# A nanobody against a nucleotidyltransferase

The nanobody covers a helix of the nucleotidyltransferase that mixes charged and nonpolar side chains, along with the acidic loop that follows it. All structures and binding changes described here are computed predictions, not measurements.

Target sequence: MISFLKQFKKNLQKKYKIQKAILFGSRARGDWLLTSDIDIILVSDDFASIPFRRRMADVLQYWNEDIDIEILCYTPAEFKRKKKEIGVVRQAVKEGVVI

Starting nanobody: QVQLQESGGGLVQAGGSLRLSCAASGSILRHLVAGWYRQAPGKEREFVAGIDRRGSTNYADSVKGRFTISRDNAKNTVYLQMNSLKPEDTAVYYCAVAAGRSFSSLLRNEDYWGYWGQGTQVTVSS

A model of the two together, with the target as the first chain:
């Protein structure tokens, strides 16, 4: 279900210059359940001044759906580094859907 | 930015009750996990209670059965009802909010919480 994610990204652009948004996890693979979380990576230079643990809470102000969402918010430098490490970001780059 | 403001603290005799409130800025609380921590003089800050966005609660063993956390998303407020208070409950009580998963171990990790209130003093006299 990409359309409400595109609207979410559009709403975020009012505050943040979103340089990349990636849907990943079960919803990107197409094997999701109704109770499955939505998993998203957001990349923006505007996150640099915000401690990592606050970023998800800040962007959740723009989420209007009654679906649980997990949002990993990185700067471009952090994302570039995380792409090279074994972990969720590298997997998301492989299997994710760019929004 | 999320801003939090606690109220309802004060002086109470042992066995008494207090109700703490934590007002969040905007309408954001409906998306967040909320919780209460406390810090007594000379001690580390410790977890008291947490509530996820769906209303599922978690309590420290020392307060279970005496304290109740609740949320009112329409008023954008979290509450801590404290009954059967003991002198050992004397502390500054802090409201906190976080996004994401709310496993018991995460709730007890101070680094999990994104925003904190400034605290309200609760003093329980014997």
């Amino acid at each position: 279900m990409i359309s409400f994610l595109k609207q979410f990204k559009k709403n975020l652009q009012k505050k943040y210059k979103i340089q990349k948004a990636i849907l990943f996890g079960s919803r990107a693979r197409g094997d999701w359940l109704l109770t499955s979380d939505i998993d998203i990576i957001l990349v923006s230079d505007d996150f640099a001044s915000i401690p990592f643990r606050r970023r998800m809470a800040d962007v959740l102000q723009y989420w209007n759906e009654d679906i649980d969402i997990e949002i990993l918010c990185y700067t471009p430098a952090e994302f570039k580094r995380k792409k090279k490490e074994i972990g969720v970001v590298r997997q998301a780059v492989k299997e994710g859907v760019v929004i | 930015q999320v801003q939090l403001q606690e109220s309802g603290g004060g002086l109470v005799q042992a066995g008494g009750s207090l109700r703490l409130s934590c007002a969040a800025s905007g309408s954001i609380l409906r998306h967040l996990v909320a919780g209460w921590y406390r810090q007594a003089p000379g001690k580390e800050r410790e977890f008291v209670a947490g509530i996820d966005r769906r209303g599922s609660t978690n309590y420290a063993d020392s307060v279970k059965g005496r304290f109740t956390i609740s949320r009112d998303n329409a008023k954008n407020t979290v509450y801590l009802q404290m009954n059967s208070l003991k002198p050992e409950d004397t502390a500054v009580y802090y409201c906190a909010v976080a996004a994401g998963r709310s496993f018991s171990s995460l709730l007890r990790n101070e680094d999990y919480w994104g925003y904190w209130g400034q605290g309200t003093q609760v003093t329980v006299s014997s």

Numbering runs sequentially along each chain, not by an antibody scheme. Residues belong to the binder unless labelled as the target's. Initially, CDR1 and CDR3 lie along the helix, while CDR2 reaches the acidic loop.

Trial 1. The changes are tyrosine in place of Arg53 and asparagine in place of both Gly100 and Gly114. Arg53 in CDR2 forms salt bridges with target Asp66 and Asp68. In CDR3, Gly100 grazes target Met56 and Glu70, and the Gly114 backbone hydrogen-bonds to target Arg54. With these installed, the nanobody is predicted to be an inferior binder. No reliable pose emerges, but losing a positive charge beside the acidic loop may contribute.

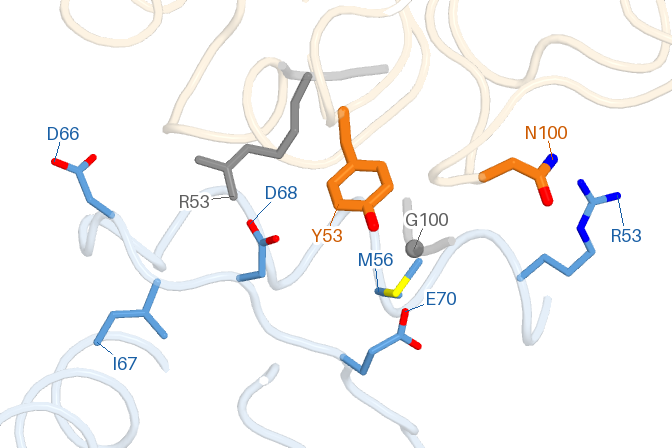
Tyrosine in place of Arg53 and asparagine in place of Gly100, with old side chains gray, new ones orange, and target residues, including Asp66, Asp68 and Glu70, blue. Dashes in these pictures mark polar contacts in a single prediction; the discussion ignores those that don't recur across predictions.

Trial 2. Glutamine goes in place of Arg53, tyrosine in place of Trp113 and proline in place of Gly114. Arg53 pairs with the acidic loop, while the other two bond through their backbones to target Arg53 and Arg54. Swapped into the starting design, these changes greatly impair predicted binding. The complex cannot be modelled confidently; lost salt bridges or a distorted CDR3 could be responsible.

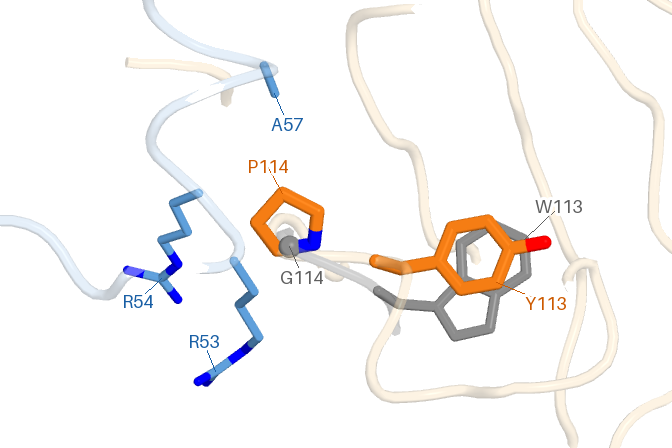
Proline in place of Gly114 and tyrosine in place of Trp113, overlaid on the earlier pose beside target Arg53, Arg54 and Ala57.

Trial 3. This variant has tyrosine in place of Arg30, glycine in place of Ala98 and tryptophan in place of Phe103. Only Arg30, in CDR1, makes contact, brushing target Trp63 and Asn64. Together the changes weaken computed binding. The binder's placement is uncertain, so contacts cannot explain why.

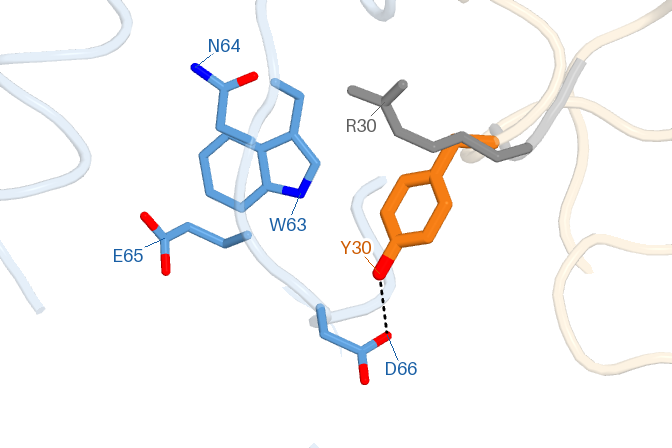
Tyrosine in place of Arg30, near target Trp63, Asn64 and Asp66.

Trial 4. Histidine goes in place of Ile28, valine in place of Arg53 and tyrosine in place of Gly100. Ile28 rests on target Gln61, Arg53 holds its salt bridges, and Gly100 makes only glancing contact. Predicted affinity comes out about level, and the starting design stays. Val53 loses the bridges, but His28 hydrogen-bonds to target Gln61 and Asn64, and binder Arg54 gains a bridge to target Asp37. Gains and losses plausibly cancel.

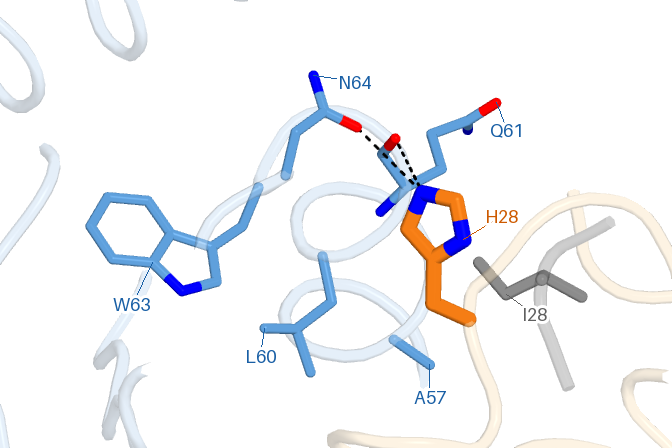
Histidine in place of Ile28, near target Gln61 and Asn64.

Trial 5. Tyrosine goes in place of Arg30 and threonine in place of Tyr115. Arg30 skims the target loop, while Tyr115 lies against target Arg54 and hydrogen-bonds to target Asp58. Given these changes, predicted binding drops sharply. There is no dependable pose, but threonine is probably too short to do both of tyrosine's jobs. Tyr30, also present in trial 3, may share the blame.

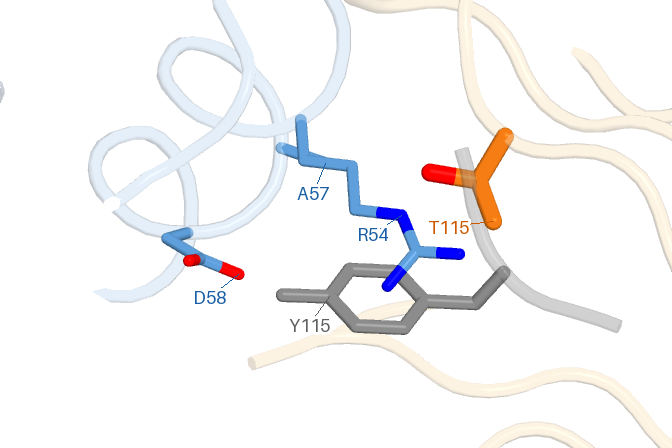
Threonine in place of Tyr115, near target Arg54, Ala57 and Asp58.

Trial 6. The changes are aspartate in place of Asn58, glutamine in place of Tyr112 and alanine in place of Gly114. Only Gly114 has a steady contact, its backbone bond to target Arg54. Built from the starting design, this variant is the stronger predicted binder and becomes the best design so far. Ala114 keeps the bond and now packs against that arginine, Gln112 grazes target Arg53, and Leu32 gains contact with target Leu60. Alanine's methyl group may add packing and steady the loop, though its effect is not isolated.

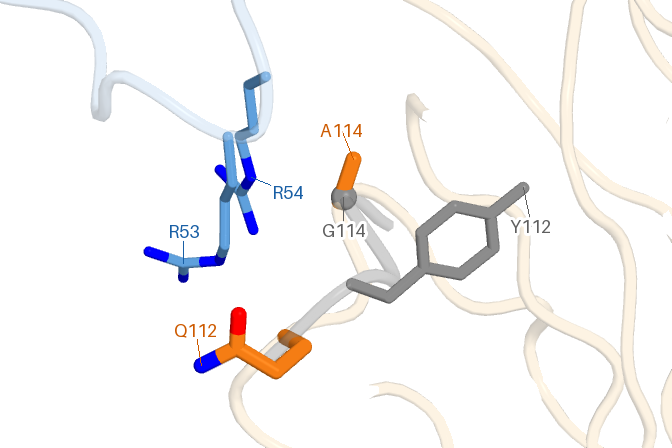
Alanine in place of Gly114 and glutamine in place of Tyr112, near target Arg53 and Arg54.

Trial 7. Isoleucine goes in place of Val33, which has no lasting contact, and glutamate in place of Asp111, which brushes target Arg53. With both installed, the nanobody is expected to be a roughly equivalent binder, and neither is kept. Each adds one carbon and leaves the contacts as they were.

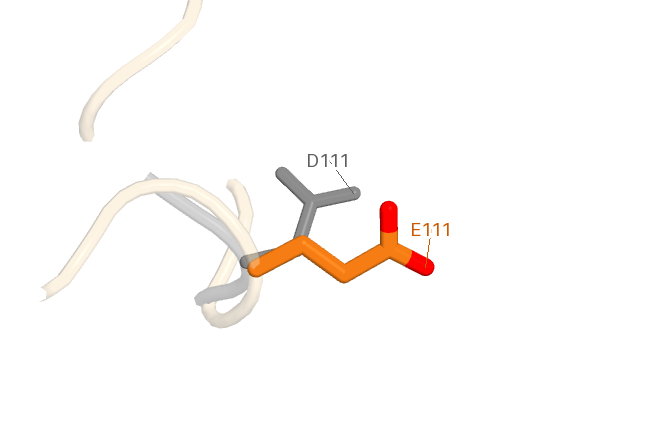
Glutamate in place of Asp111, with no target residue close enough to draw.

Trial 8. CDR3 receives tyrosine in place of Ser102, leucine in place of Phe103 and proline in place of Gln112. Only Gln112 reaches the target, lightly touching its Arg53. Swapped into the best design so far, the set hardly alters predicted binding and is dropped. Contacts stay the same, suggesting that these peripheral positions tolerate varied chemistry.

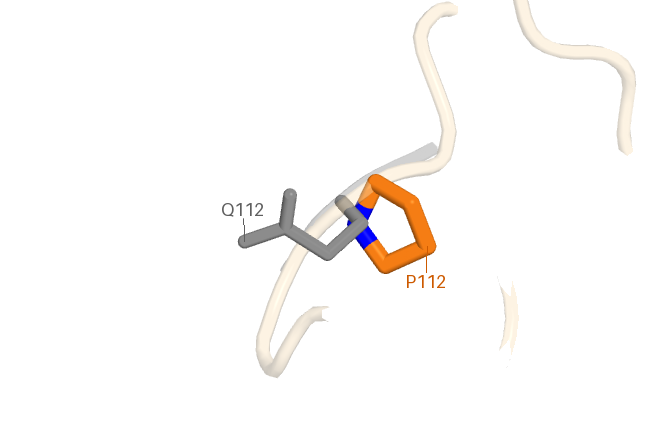
Proline in place of Gln112, with no target residue close enough to draw.

Trial 9. Asparagine goes in place of Arg30 and arginine in place of His31. In the best design so far, Arg30 bridges to target Asp66 and Asp68, and His31 nestles against target Leu60, Trp63 and Ile69. The pair weakens modelled binding. Asn30 makes no steady contact. Arg31 bonds to the target backbone and still touches target Trp63, but positions 28, 31 and 32 all lose target Leu60. The new hydrogen bonds apparently cannot repay the lost bridges and nonpolar packing.

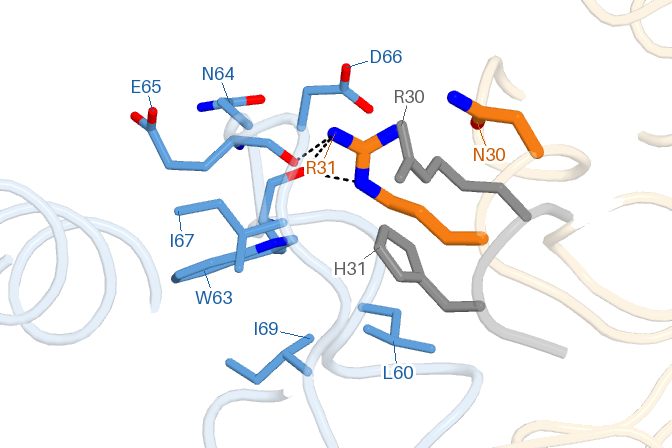
Arginine in place of His31 and asparagine in place of Arg30, near target Leu60, Trp63 and Asp66.

Trial 10. Asparagine goes in place of Gln112 and arginine in place of Tyr115. Gln112 grazes target Arg53, whereas Tyr115 covers target Arg54, Ala57 and Asp58. Predicted affinity comes out far lower. No trustworthy pose results, but a positive charge beside the target's arginines is probably a poor substitute for an aromatic ring.

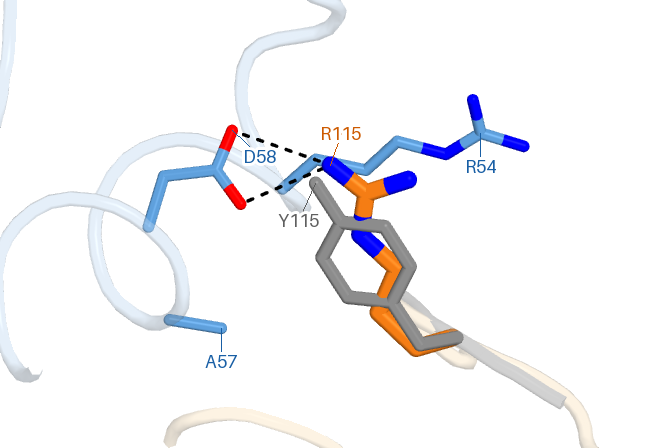
Arginine in place of Tyr115, near target Arg54, Ala57 and Asp58.

Trial 11. Proline goes in place of Gly100, which skims target Glu70, and phenylalanine in place of Trp113, whose backbone bonds to target Arg53. Given these changes, computed binding drops. Phe113 keeps the bond and Pro100 meets target Met56, while the bridge to target Asp68 passes from binder Arg30 to binder Arg53. These mixed shifts do not clearly explain the decline.

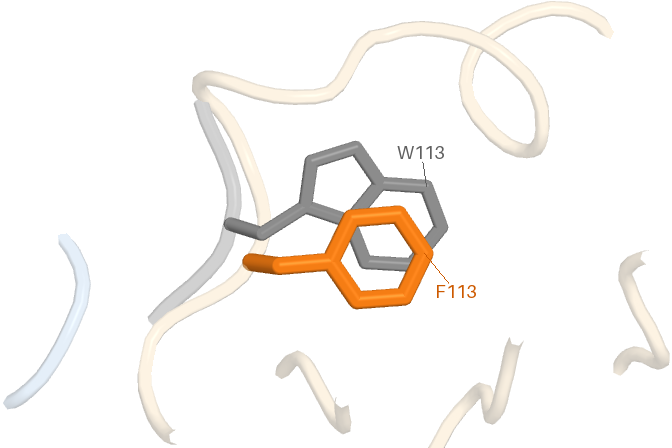
Phenylalanine in place of Trp113, with no target residue close enough to draw.

Trial 12. The changes are valine in place of Ile28, isoleucine in place of Val33 and arginine in place of Ser102. Only Ile28 has steady partners, target Leu60 and Gln61. This variant is predicted to be neither appreciably stronger nor weaker, and is set aside. Val28 keeps both contacts and the others gain none, so a smaller branched side chain seems adequate here.

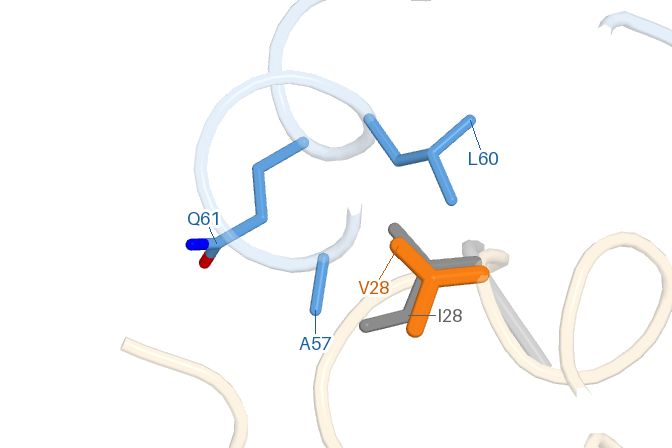
Valine in place of Ile28, near target Leu60 and Gln61.

Trial 13. Valine goes in place of Ala34, a CDR1 residue without steady contact, and glutamate in place of Asp111, which brushes target Arg53. With these installed, the nanobody is predicted to be a superior binder, and both carry forward. The Glu111 backbone now bonds to target Arg53, and Arg30 bonds to the backbone of target Asp66. Because Glu111 brings no gain in trial 7, Val34 may help position the loops, although it stays off the target.

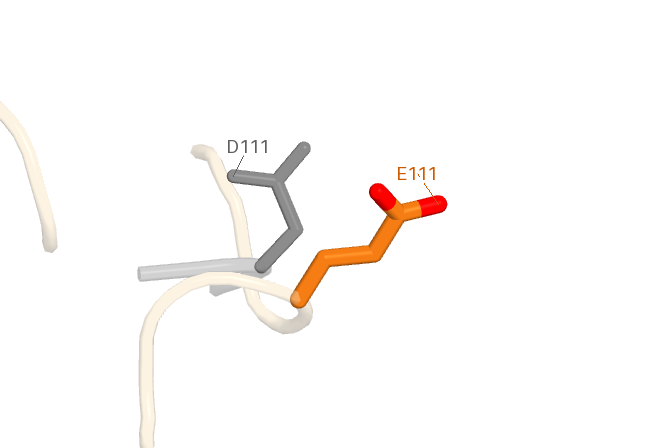
Glutamate in place of Asp111, with no target residue close enough to draw.

Trial 14. Tyrosine goes in place of His31 and aspartate in place of Ala114. His31 sits against target Leu60, Trp63 and Ile69, and Ala114 against target Arg53 and Arg54. Swapped into the best design so far, the pair severely impairs predicted binding. No convincing pose remains. Aspartate might seem suited to the nearby arginines, but either site may be too snug for a larger side chain.

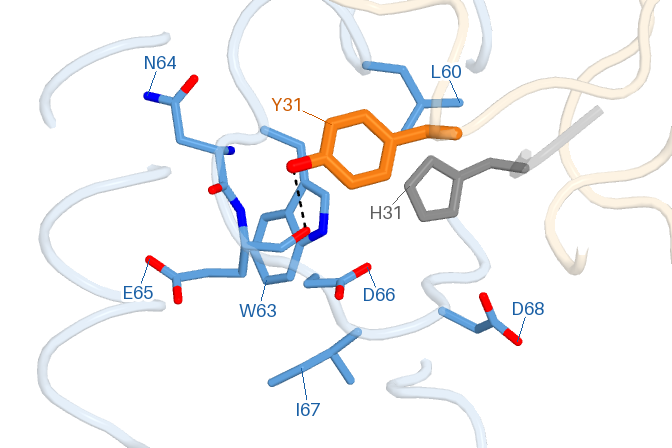
Tyrosine in place of His31, near target Leu60 and Trp63.

Trial 15. Isoleucine goes in place of Leu32, which contacts target Ala57 and Leu60, and leucine in place of Phe103, which has no steady partner. The pair strengthens predicted binding and is kept. Ile32 only grazes target Leu60, and Ala99 gains target Ala57 while several other contacts disappear. The contacts do not account for the improvement.

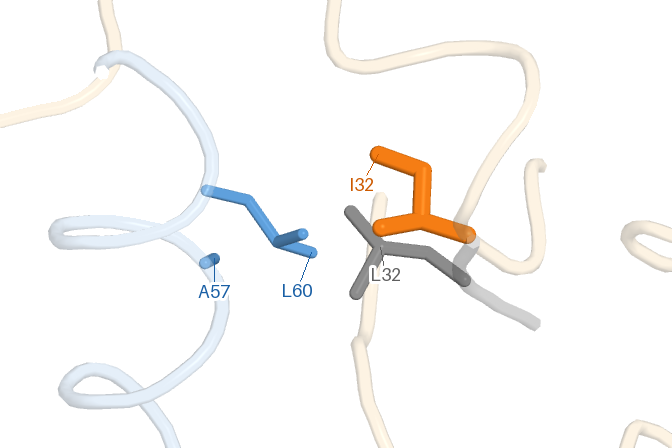
Isoleucine in place of Leu32, near target Ala57 and Leu60.

Trial 16. The changes are tyrosine in place of Ile28, tryptophan in place of Ala99 and glutamate in place of Ala114. Ile28 lies on target Leu60 and Gln61, Ala99 on target Met56 and Ala57, and Ala114 on target Arg54. Expected affinity is far lower. The pose is unresolved, but three larger side chains probably crowd the helix.

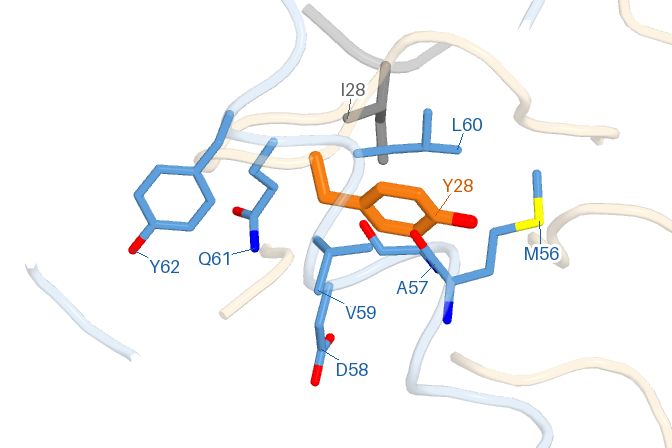
Tyrosine in place of Ile28, overlaid on the earlier pose beside target Ala57, Leu60 and Gln61.

Trial 17. Valine goes in place of both Ile28 and Ala98, and glycine in place of Ser56 in CDR2. Only Ile28 has steady contacts, with target Leu60 and Gln61. Given these changes, modelled binding falls steeply. Val28 loses target Gln61, and Val98 just reaches target Arg53. Since Val28 is tolerated in trial 12, Val98 or Gly56 is the likelier cause, perhaps through altered loop shape.

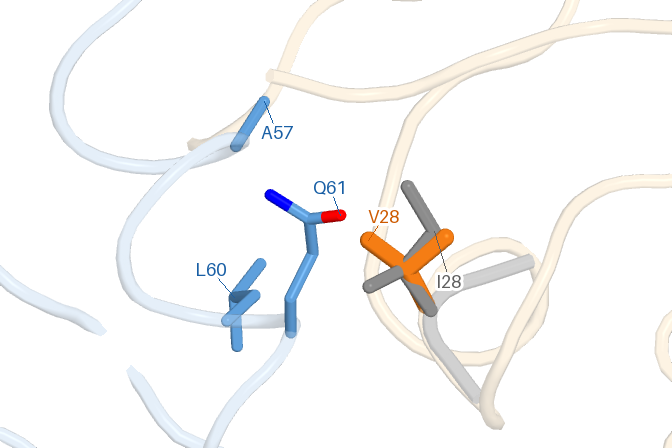
Valine in place of Ile28, near target Ala57, Leu60 and Gln61.

Trial 18. Tyrosine goes in place of Ile28, which contacts target Leu60 and Gln61, and proline in place of Ala114, which holds target Arg54. This variant is by far the weaker predicted binder. Tyr28 adds contact with target Ala57 and Pro114 keeps alanine's contacts, but hydrogen bonds vanish between Ser25 and target Gln61 and between Trp113 and target Arg53. Either ring may fit at its neighbours' expense.

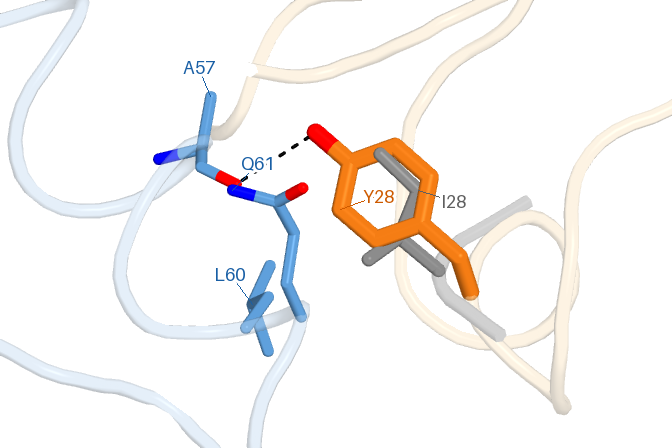
Tyrosine in place of Ile28, near target Ala57, Leu60 and Gln61.

Trial 19. Lysine goes in place of Arg30 and tyrosine in place of Trp113. Arg30 grips target Asp66 by packing, a salt bridge and a hydrogen bond, and the Trp113 backbone bonds to target Arg53. The pair weakens predicted binding. Lys30 keeps only the bridge, and Tyr113 loses its bond. Preserving charge and aromatic character is apparently not enough, despite added packing elsewhere.

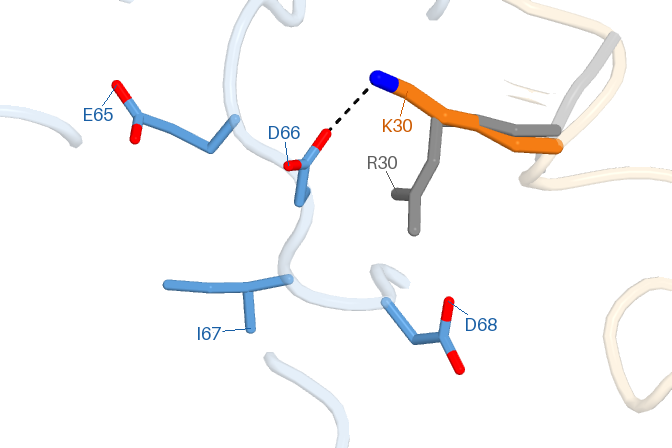
Lysine in place of Arg30, near target Asp66 and Asp68.

The best design overall comes from trial 15 and is predicted to bind far better than the start. It carries Ile32, Val34, Asp58, Leu103, Glu111, Gln112 and Ala114.

Final nanobody: QVQLQESGGGLVQAGGSLRLSCAASGSILRHIVVGWYRQAPGKEREFVAGIDRRGSTDYADSVKGRFTISRDNAKNTVYLQMNSLKPEDTAVYYCAVAAGRSLSSLLRNEEQWAYWGQGTQVTVSS

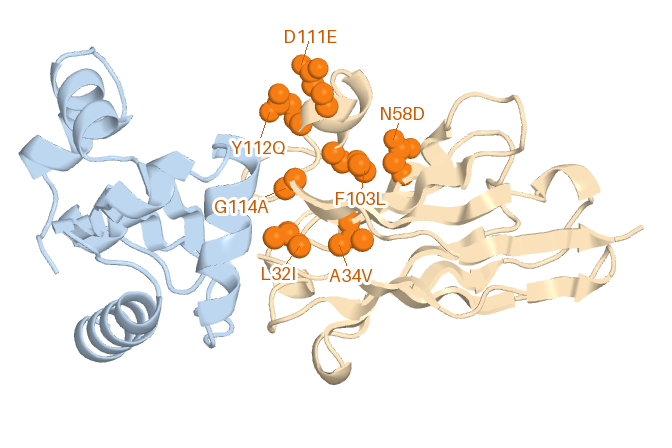
The final complex, with the target pale blue, the binder pale orange and side chains that differ from the start as orange spheres.

Along the target helix, the predictions favor compact nonpolar side chains: isoleucine or perhaps valine at binder position 28, and alanine at 99 and 114. They favor keeping Trp113 beside target Arg53, Tyr115 across target Arg54 and Asp58, and His31 against target Leu60 and Trp63. At the acidic patch they favor arginine, with binder Arg30 holding target Asp66 and binder Arg53 pairing with target Asp37 and Glu70.

Predicted binding suffers in variants that put tyrosine at 28 or 30, exceed alanine's size at 114, or replace His31, Trp113 or Tyr115. Modest nonpolar changes at 32 and 34 accompany predicted gains. Every trial combines changes, so each of these preferences remains an inference.